# Side-chain recognition between a nanobody and a Vibrio cholerae transferase

The target is the probable apo-citrate lyase phosphoribosyl-dephospho-CoA transferase of Vibrio cholerae serotype O1: MSHHPDLSVSLDQLLLRKEVRVRQQGEWLKRHSLPLVSFTVNMPGAVKLNAASQTVMDAGMRAIQELCQKTGWRQVACQLLVEKTGPEAFVVIQAPSASMLKKAMMKIEREHPLGRLMDLDVIDVDGHIISRQGAQLPRRRCLLCERDAVICARSRRHSVEALLAKIEEMTHDYSCCA

The starting binder is a 119-residue nanobody: EVQLLESGGGEVQPGGSLRLSCAASGFTFSFSVMSWYRQAPGKQREWVSHIFPFGITYYAESVKGRFTISRDNAKNTLYLQMSSLRAEDTAVYYCARPSPIRLTRVDVWGQGTLVTVKP

Co-folded model of the target and the binder:
């Protein structure tokens, strides 16, 4: 009897991964003394590691590489981490400032076909996360209808299955056209 | 047109080795999870192994330690290295592409290649 692996993750596993990620961010900042991009993938549901999430990671890493080529900013170091909690990456970029790097990352999130699934955090050399609007509560748009994601979830407008079907469509369309 | 074309099946003695190949076309191979399945005579098709785009692998308990899945993204080719073969490994082996979201759902099947382990 063959059993497929159980790739579902718990909230506790996600919280532990987040704690480890914060420690790793500090280690990278200490080592390189340059702004850090901490890249994670927004994936609904309990399964974070699938072909779609890896497509989003690959797409984002290529977009960062293209940005560096276009700007002349040097990618000093990077690490790709692939765990049950989902793919993640750290990228050290010699940009003119952390603020200019964050502006470029937000442009990727806004304009890339898969950008709404990318979480491209920029952390300055002092360890502060560069925020677009300060420490306000996150305002995420629903993937399907452009409403506020919290309000949309409370109204139960879309199931996890519908969100996953949209993500499958987005990554399929990207893969065909990339 | 999406296609998966297996090769490398044949007859082998117990304890022997075979390497299966699967040529993929019509889709972006490097973004896909790829899988091997097998179907012994009179039995249901069963999962053997997965390999993810970034190289993470999973195996059924019955083949762990004996089979190795690998991929060559430059050649759009999936491999299964089988060693320490046993009579119960006799089956038609299928290359498969699972759904990008649901690992247990297969979107594309190959035609299959027969592996026979002679008694």
């Amino acid at each position: 009897m063959s059993h497929h692996p159980d790739l579902s993750v718990s909230l506790d596993q996600l919280l532990l991964r987040k704690e480890v990620r914060v420690r790793q961010q500090g280690e990278w900042l200490k080592r390189h003394s340059l702004p850090l991009v901490s890249f994670t993938v927004n994936m609904p549901g309990a399964v974070k590691l699938n072909a779609a999430s890896q497509t989003v990671m690959d797409a984002g890493m290529r977009a960062i590489q293209e940005l560096c080529q276009k700007t002349g900013w040097r990618q000093v170091a990077c690490q790709l981490l692939v765990e049950k909690t989902g793919p993640e990456a750290f990228v050290v970029i010699q940009a003119p400032s952390a603020s200019m790097l964050k502006k470029a990352m937000m442009k990727i999130e806004r304009e890339h076909p898969l950008g709404r699934l990318m979480d491209l955090d920029v952390i300055d050399v002092d360890g502060h996360i560069i925020s677009r609007q300060g420490a306000q509560l996150p305002r995420r748009r629903c993937l399907l209808c452009e409403r506020d994601a919290v309000i949309c979830a409370r109204s139960r407008r879309h199931s996890v299955e519908a969100l996953l079907a949209k993500i499958e469509e987005m990554t399929h369309d990207y893969s065909c056209c990339a | 047109e999406v296609q998966l074309l297996e090769s490398g099946g044949g007859e082998v003695q117990p304890g022997g080795s075979l390497r299966l190949s699967c040529a993929a076309s019509g889709f972006t191979f490097s973004f896909s999870v790829m899988s091997w399945y097998r179907q012994a005579p009179g039995k249901q098709r069963e999962w053997v192994s997965h390999i993810f785009p970034f190289g993470i692998t999973y195996y059924a308990e019955s083949v762990k330690g004996r089979f190795t899945i690998s991929r060559d993204n430059a050649k759009n080719t999936l491999y299964l290295q089988m060693s320490s073969l046993r009579a119960e490994d006799t089956a038609v082996y299928y290359c498969a592409r699972p759904s990008p979201i649901r690992l247990t759902r297969v979107d594309v099947w190959g035609q299959g290649t027969l592996v026979t382990v002679k008694p």

Residues are numbered sequentially along each chain, not by an antibody scheme. Every structure described here, and every gain, loss or lack of change in binding, is a computational estimate rather than a measurement.

The site centres on a target helix bearing Ala51, Ala52, Gln54, Thr55, Met57 and Asp58, which all three CDR loops touch. CDR1 also reaches target Tyr174 and Ser175, CDR2 covers Leu80 and Val82 on a strand, and CDR3 meets the helix carrying Leu164 and Glu168. The target's N-terminal tail lies against the nanobody framework.

## 1. F54N

This CDR2 substitution is predicted to weaken binding greatly. Binder Phe54 rests against target Gln54 and a hydrophobic patch formed by Met57, Leu80 and Val82. Small, polar asparagine is probably a poor cover for that surface, although the mutant cannot be placed reliably on the target. The starting sequence remains the working design.

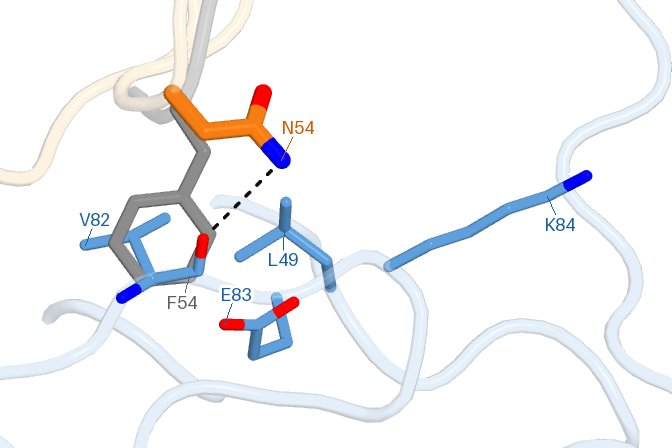
F54N, with the old binder laid onto the new pose, shows the old side chain in gray, the new in orange, and target Leu49, Val82, Glu83 and Lys84 in blue. Dashes in these pictures mark polar contacts in a single prediction; the text counts only contacts that most of the models share.

## 2. P100I

Predicted affinity is essentially unchanged by P100I. Like proline, isoleucine at this CDR3 position forms backbone hydrogen bonds with target Ala51 and Ala52. It adds packing against both and against Thr171, but CDR2 loses contacts with target Gln54, perhaps cancelling the gain. Proline stays.

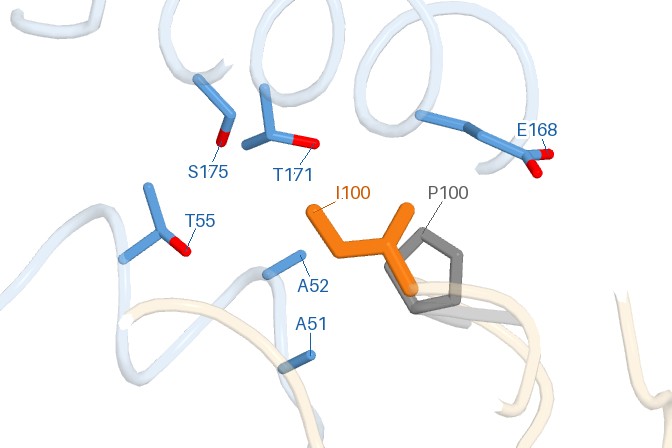
P100I is shown with target Ala51, Ala52, Glu168 and Thr171.

## 3. P53L/I101V

Together, P53L/I101V are predicted to strengthen binding, and both enter the working design. Binder Leu53 keeps proline's contact with target Gln54, adds a backbone hydrogen bond to it and reaches Ala51. In CDR3, the shorter Val101 gives up target Ile167 but still touches Leu164 and Glu168. Neither substitution is tested alone, so the credit belongs to the pair.

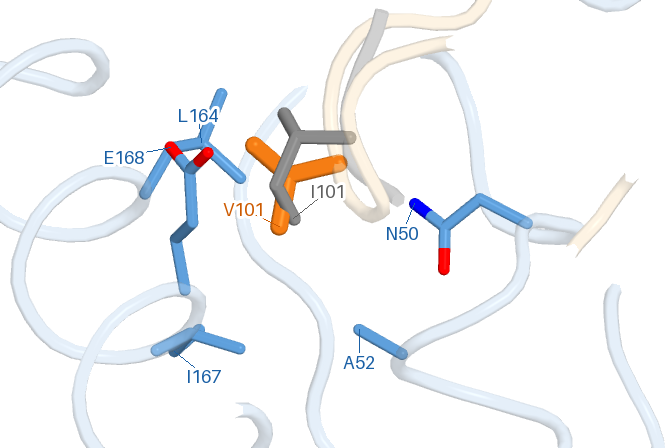
I101V is shown beside target Leu164, Ile167 and Glu168.

## 4. V33M/P100Q

The V33M/P100Q mutant leaves predicted affinity about level and is not retained. Binder Gln100 extends to target His172 and gains a backbone hydrogen bond to Glu168. Meanwhile, binder Met33 only grazes target Ala51, against which valine packs, and binder Arg105 loses a salt bridge to target Glu168. These changes may offset one another.

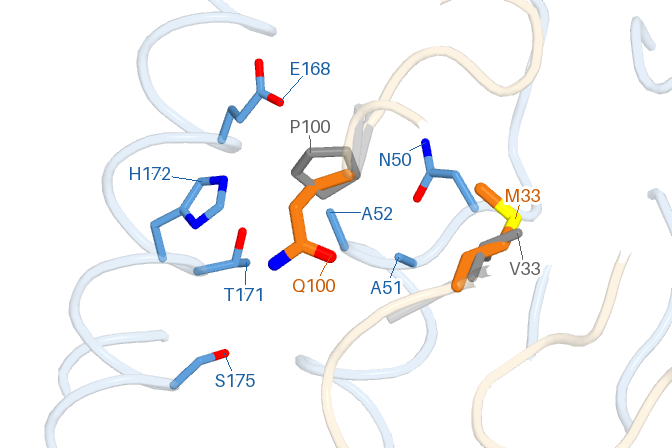
V33M/P100Q appears with target Ala51, Ala52, Glu168 and His172.

## 5. P100A

With P100A, predicted affinity rises, and alanine is carried forward. It preserves the backbone pairing with target Ala51 and Ala52 and trades packing against Glu168 for a backbone hydrogen bond. Removing the proline ring frees an amide NH, which may help. The preceding glutamine mutant also makes this bond, however, so alanine's small size may matter too.

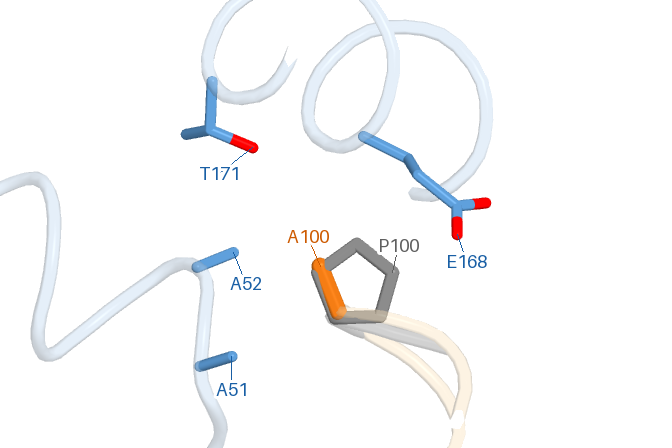
P100A is drawn among target Ala51, Ala52, Glu168 and Thr171.

## 6. F54L

Predicted affinity falls sharply with F54L. Binder Leu54 keeps the backbone hydrogen bond to target Gln54 but loses the ring's packing against Gln54, Met57, Asp58, Leu80 and Val82. Hydrophobicity alone therefore seems insufficient: spanning helix and strand apparently takes the reach and broad face of phenylalanine, which stays.

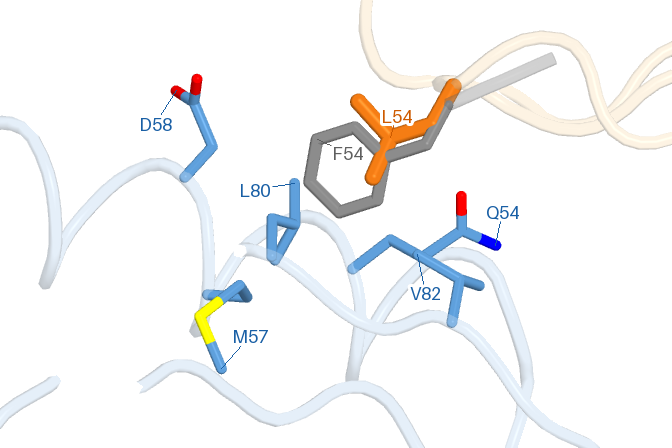
F54L is shown with target Gln54, Met57, Asp58, Leu80 and Val82.

## 7. F31T

In CDR1, F31T is predicted to weaken binding and is set aside. Binder Phe31 bridges target Thr55 and Asp58 on the central helix and Ser175 and Ala178 at the C-terminus. Threonine instead makes a backbone hydrogen bond to Thr55 and a hydrogen bond to Ser175. Polar groups must shed water to form such bonds, which may be why they do not repay the lost packing.

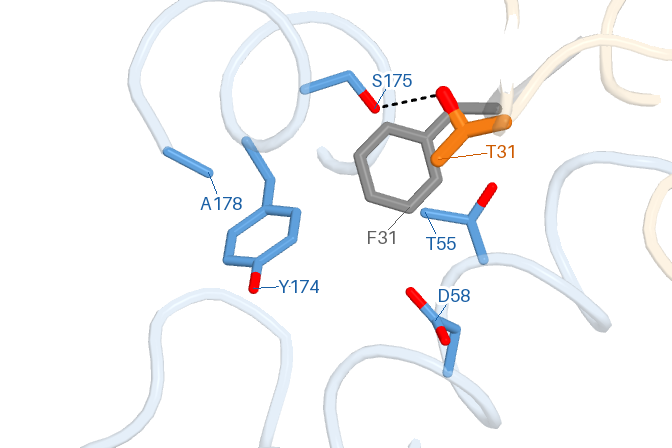
F31T appears beside target Thr55, Asp58, Ser175 and Ala178.

## 8. L53H

L53H lowers predicted affinity, so leucine remains. Binder His53 holds on to target Gln54 through packing and the backbone bond, but no longer touches Ala51. Neighbouring binder Phe52 also shifts from target Leu7 and Gln54 to Asn50. An aliphatic side chain plausibly suits the Ala51 methyl group better than a polar ring does.

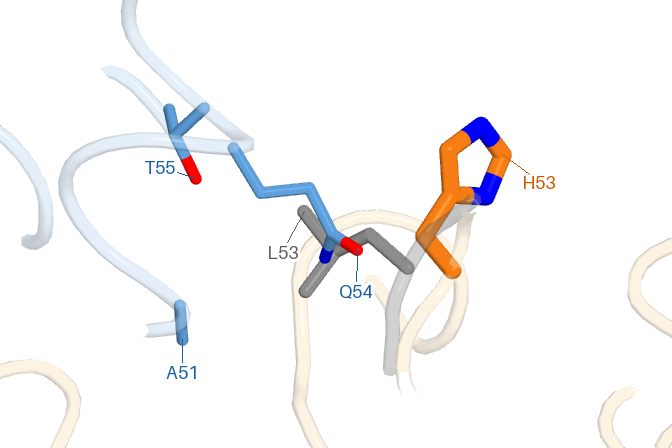
L53H is drawn with target Ala51, Gln54 and Thr55.

## 9. L53Y

A large drop in predicted affinity follows L53Y, which is discarded. No dependable binding geometry emerges, so tyrosine's contacts are unknown. Its ring may be too bulky for the space leucine occupies against target Ala51 and Gln54.

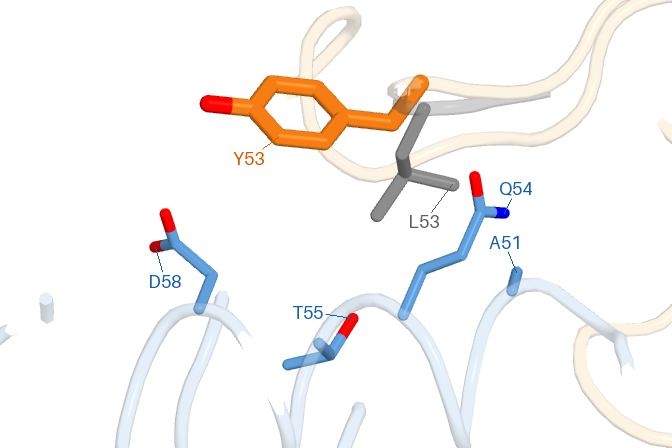
L53Y is shown with target Ala51, Gln54, Thr55 and Asp58.

## 10. I56L

I56L has no appreciable effect on predicted binding, and isoleucine is kept. Binder Ile56 packs against target Val82, whereas leucine merely brushes Val82 and Leu49. Elsewhere, the framework gains contacts with target Met1 as CDR1 loses some of its own. This edge of the hydrophobic patch appears less sensitive to shape than the part under binder Phe54.

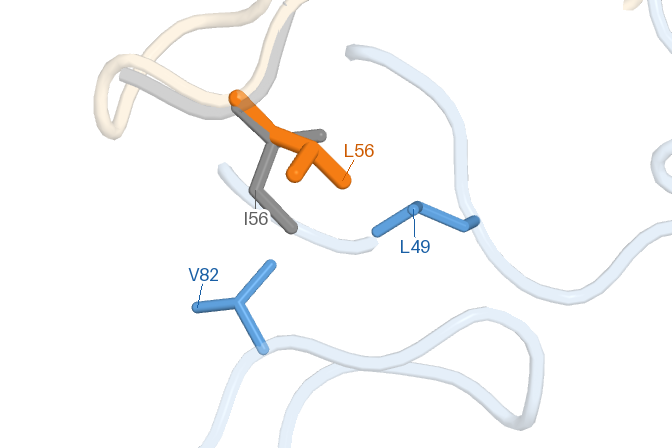
I56L appears next to target Leu49 and Val82.

## 11. F31I

F31I is predicted to weaken binding severely and is not adopted. Of phenylalanine's target partners, isoleucine retains only Ser175, losing the bridge to Thr55 and Asp58. Both β-branched replacements seem too short for this gap, and threonine's hydrogen bonds may explain its milder penalty.

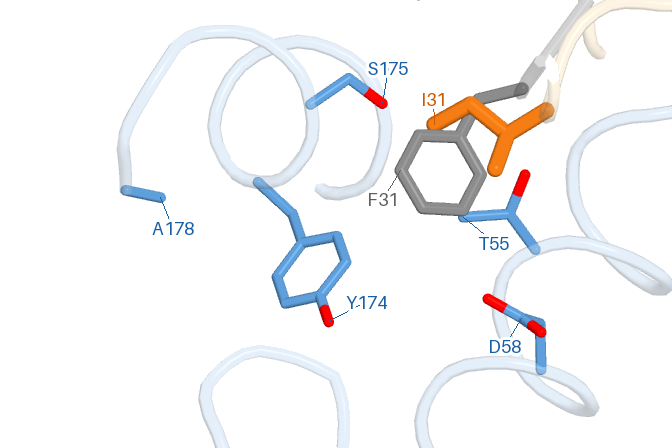
F31I is drawn with target Thr55, Asp58, Ser175 and Ala178.

## 12. A100D

Predicted affinity falls steeply with A100D. The backbone bonds to target Ala51, Ala52 and Glu168 survive, but the new carboxylate sits close to that of Glu168. Repulsion is the likely cause, since the uncharged residues tried here carry no such penalty, although binder Phe31 also loses contact with target Thr55 and Asp58. Alanine stays.

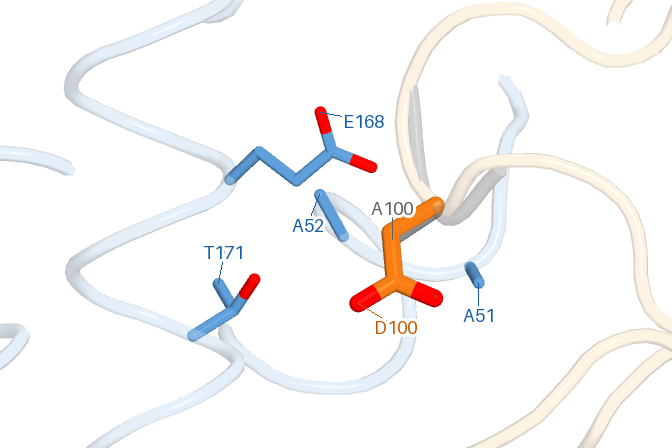
A100D is shown among target Ala51, Ala52, Glu168 and Thr171.

## 13. F31I/F54L

Combined, F31I/F54L are predicted to weaken binding greatly, and the working design is unchanged. The modelled complex is too uncertain for contacts to be read. The result agrees with the single mutants, each of which removes a ring lying across the target's central helix and an adjacent surface.

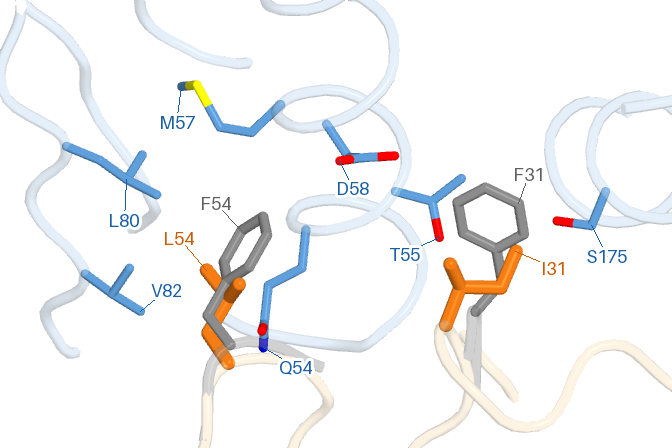
F31I/F54L appears with target Thr55, Met57, Asp58, Leu80, Val82 and Ser175.

## 14. L103P

L103P is predicted to strengthen binding and joins the working design. Binder Leu103 makes only glancing contact with target His4 and Leu7. Proline settles against target Leu7, Val47 and Asn50, while binder Phe52 lets go of Leu7. The closer fit may account for the gain, and proline may also stiffen CDR3 in a suitable conformation.

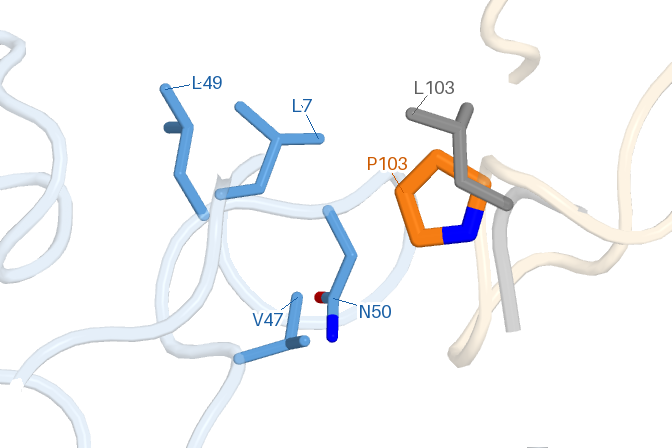
L103P is drawn beside target Leu7, Val47, Leu49 and Asn50.

## 15. V101W

With V101W, predicted affinity falls a long way, and valine is retained. Binder Val101 makes a backbone hydrogen bond to target Asn50 and lies against Leu164 and Glu168. Tryptophan probably overfills this space, though the mutant has no trustworthy placement from which to confirm a clash.

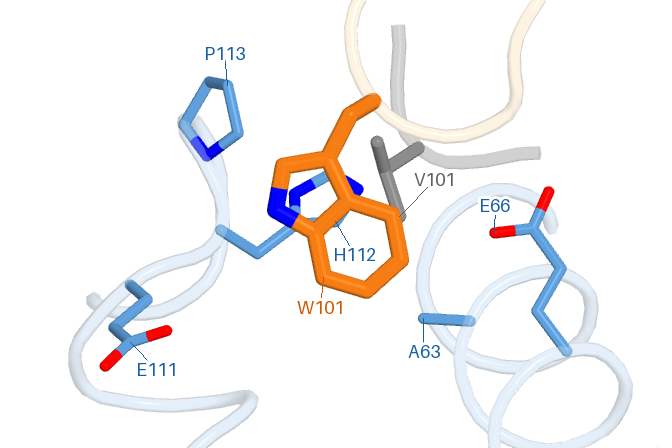
V101W, with the old binder laid onto the new pose, is shown with target Ala63, Glu66, Glu111, His112 and Pro113.

## What the target asks of a binder

The best design overall, P53L/P100A/I101V/L103P, is predicted to bind far more strongly than the starting nanobody, through a confidently modelled interface: EVQLLESGGGEVQPGGSLRLSCAASGFTFSFSVMSWYRQAPGKQREWVSHIFLFGITYYAESVKGRFTISRDNAKNTLYLQMSSLRAEDTAVYYCARPSAVRPTRVDVWGQGTLVTVKP

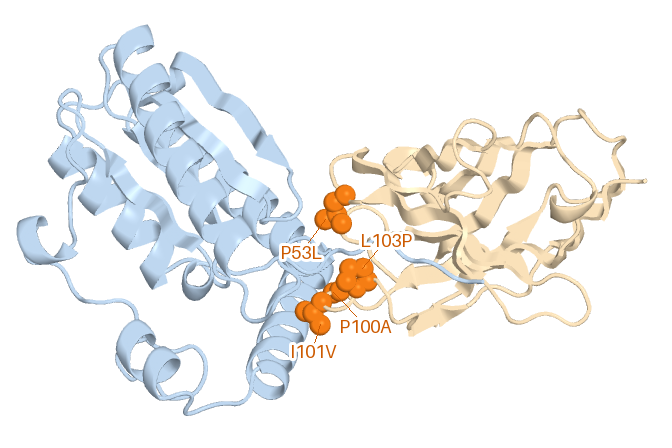
The final complex shows the target in pale blue, the binder in pale orange, and the side chains that differ from the start as orange spheres.

The predictions favor phenylalanine at binder positions 31 and 54, linking the target's central helix to its C-terminus and to the Leu80/Val82 strand, respectively. The smaller residues tried, polar or aliphatic, replace neither ring. Position 53 is better served by leucine against target Ala51 and Gln54 than by histidine or tyrosine, while position 56 accepts isoleucine or leucine.

In CDR3, the predictions favor compact residues: alanine at 100, whose backbone pairs with target Ala51 and Ala52, valine at 101 against target Leu164, and proline at 103 against target Leu7, Val47 and Asn50. They argue against tryptophan's bulk at 101 and against a negative charge at 100, beside target Glu168.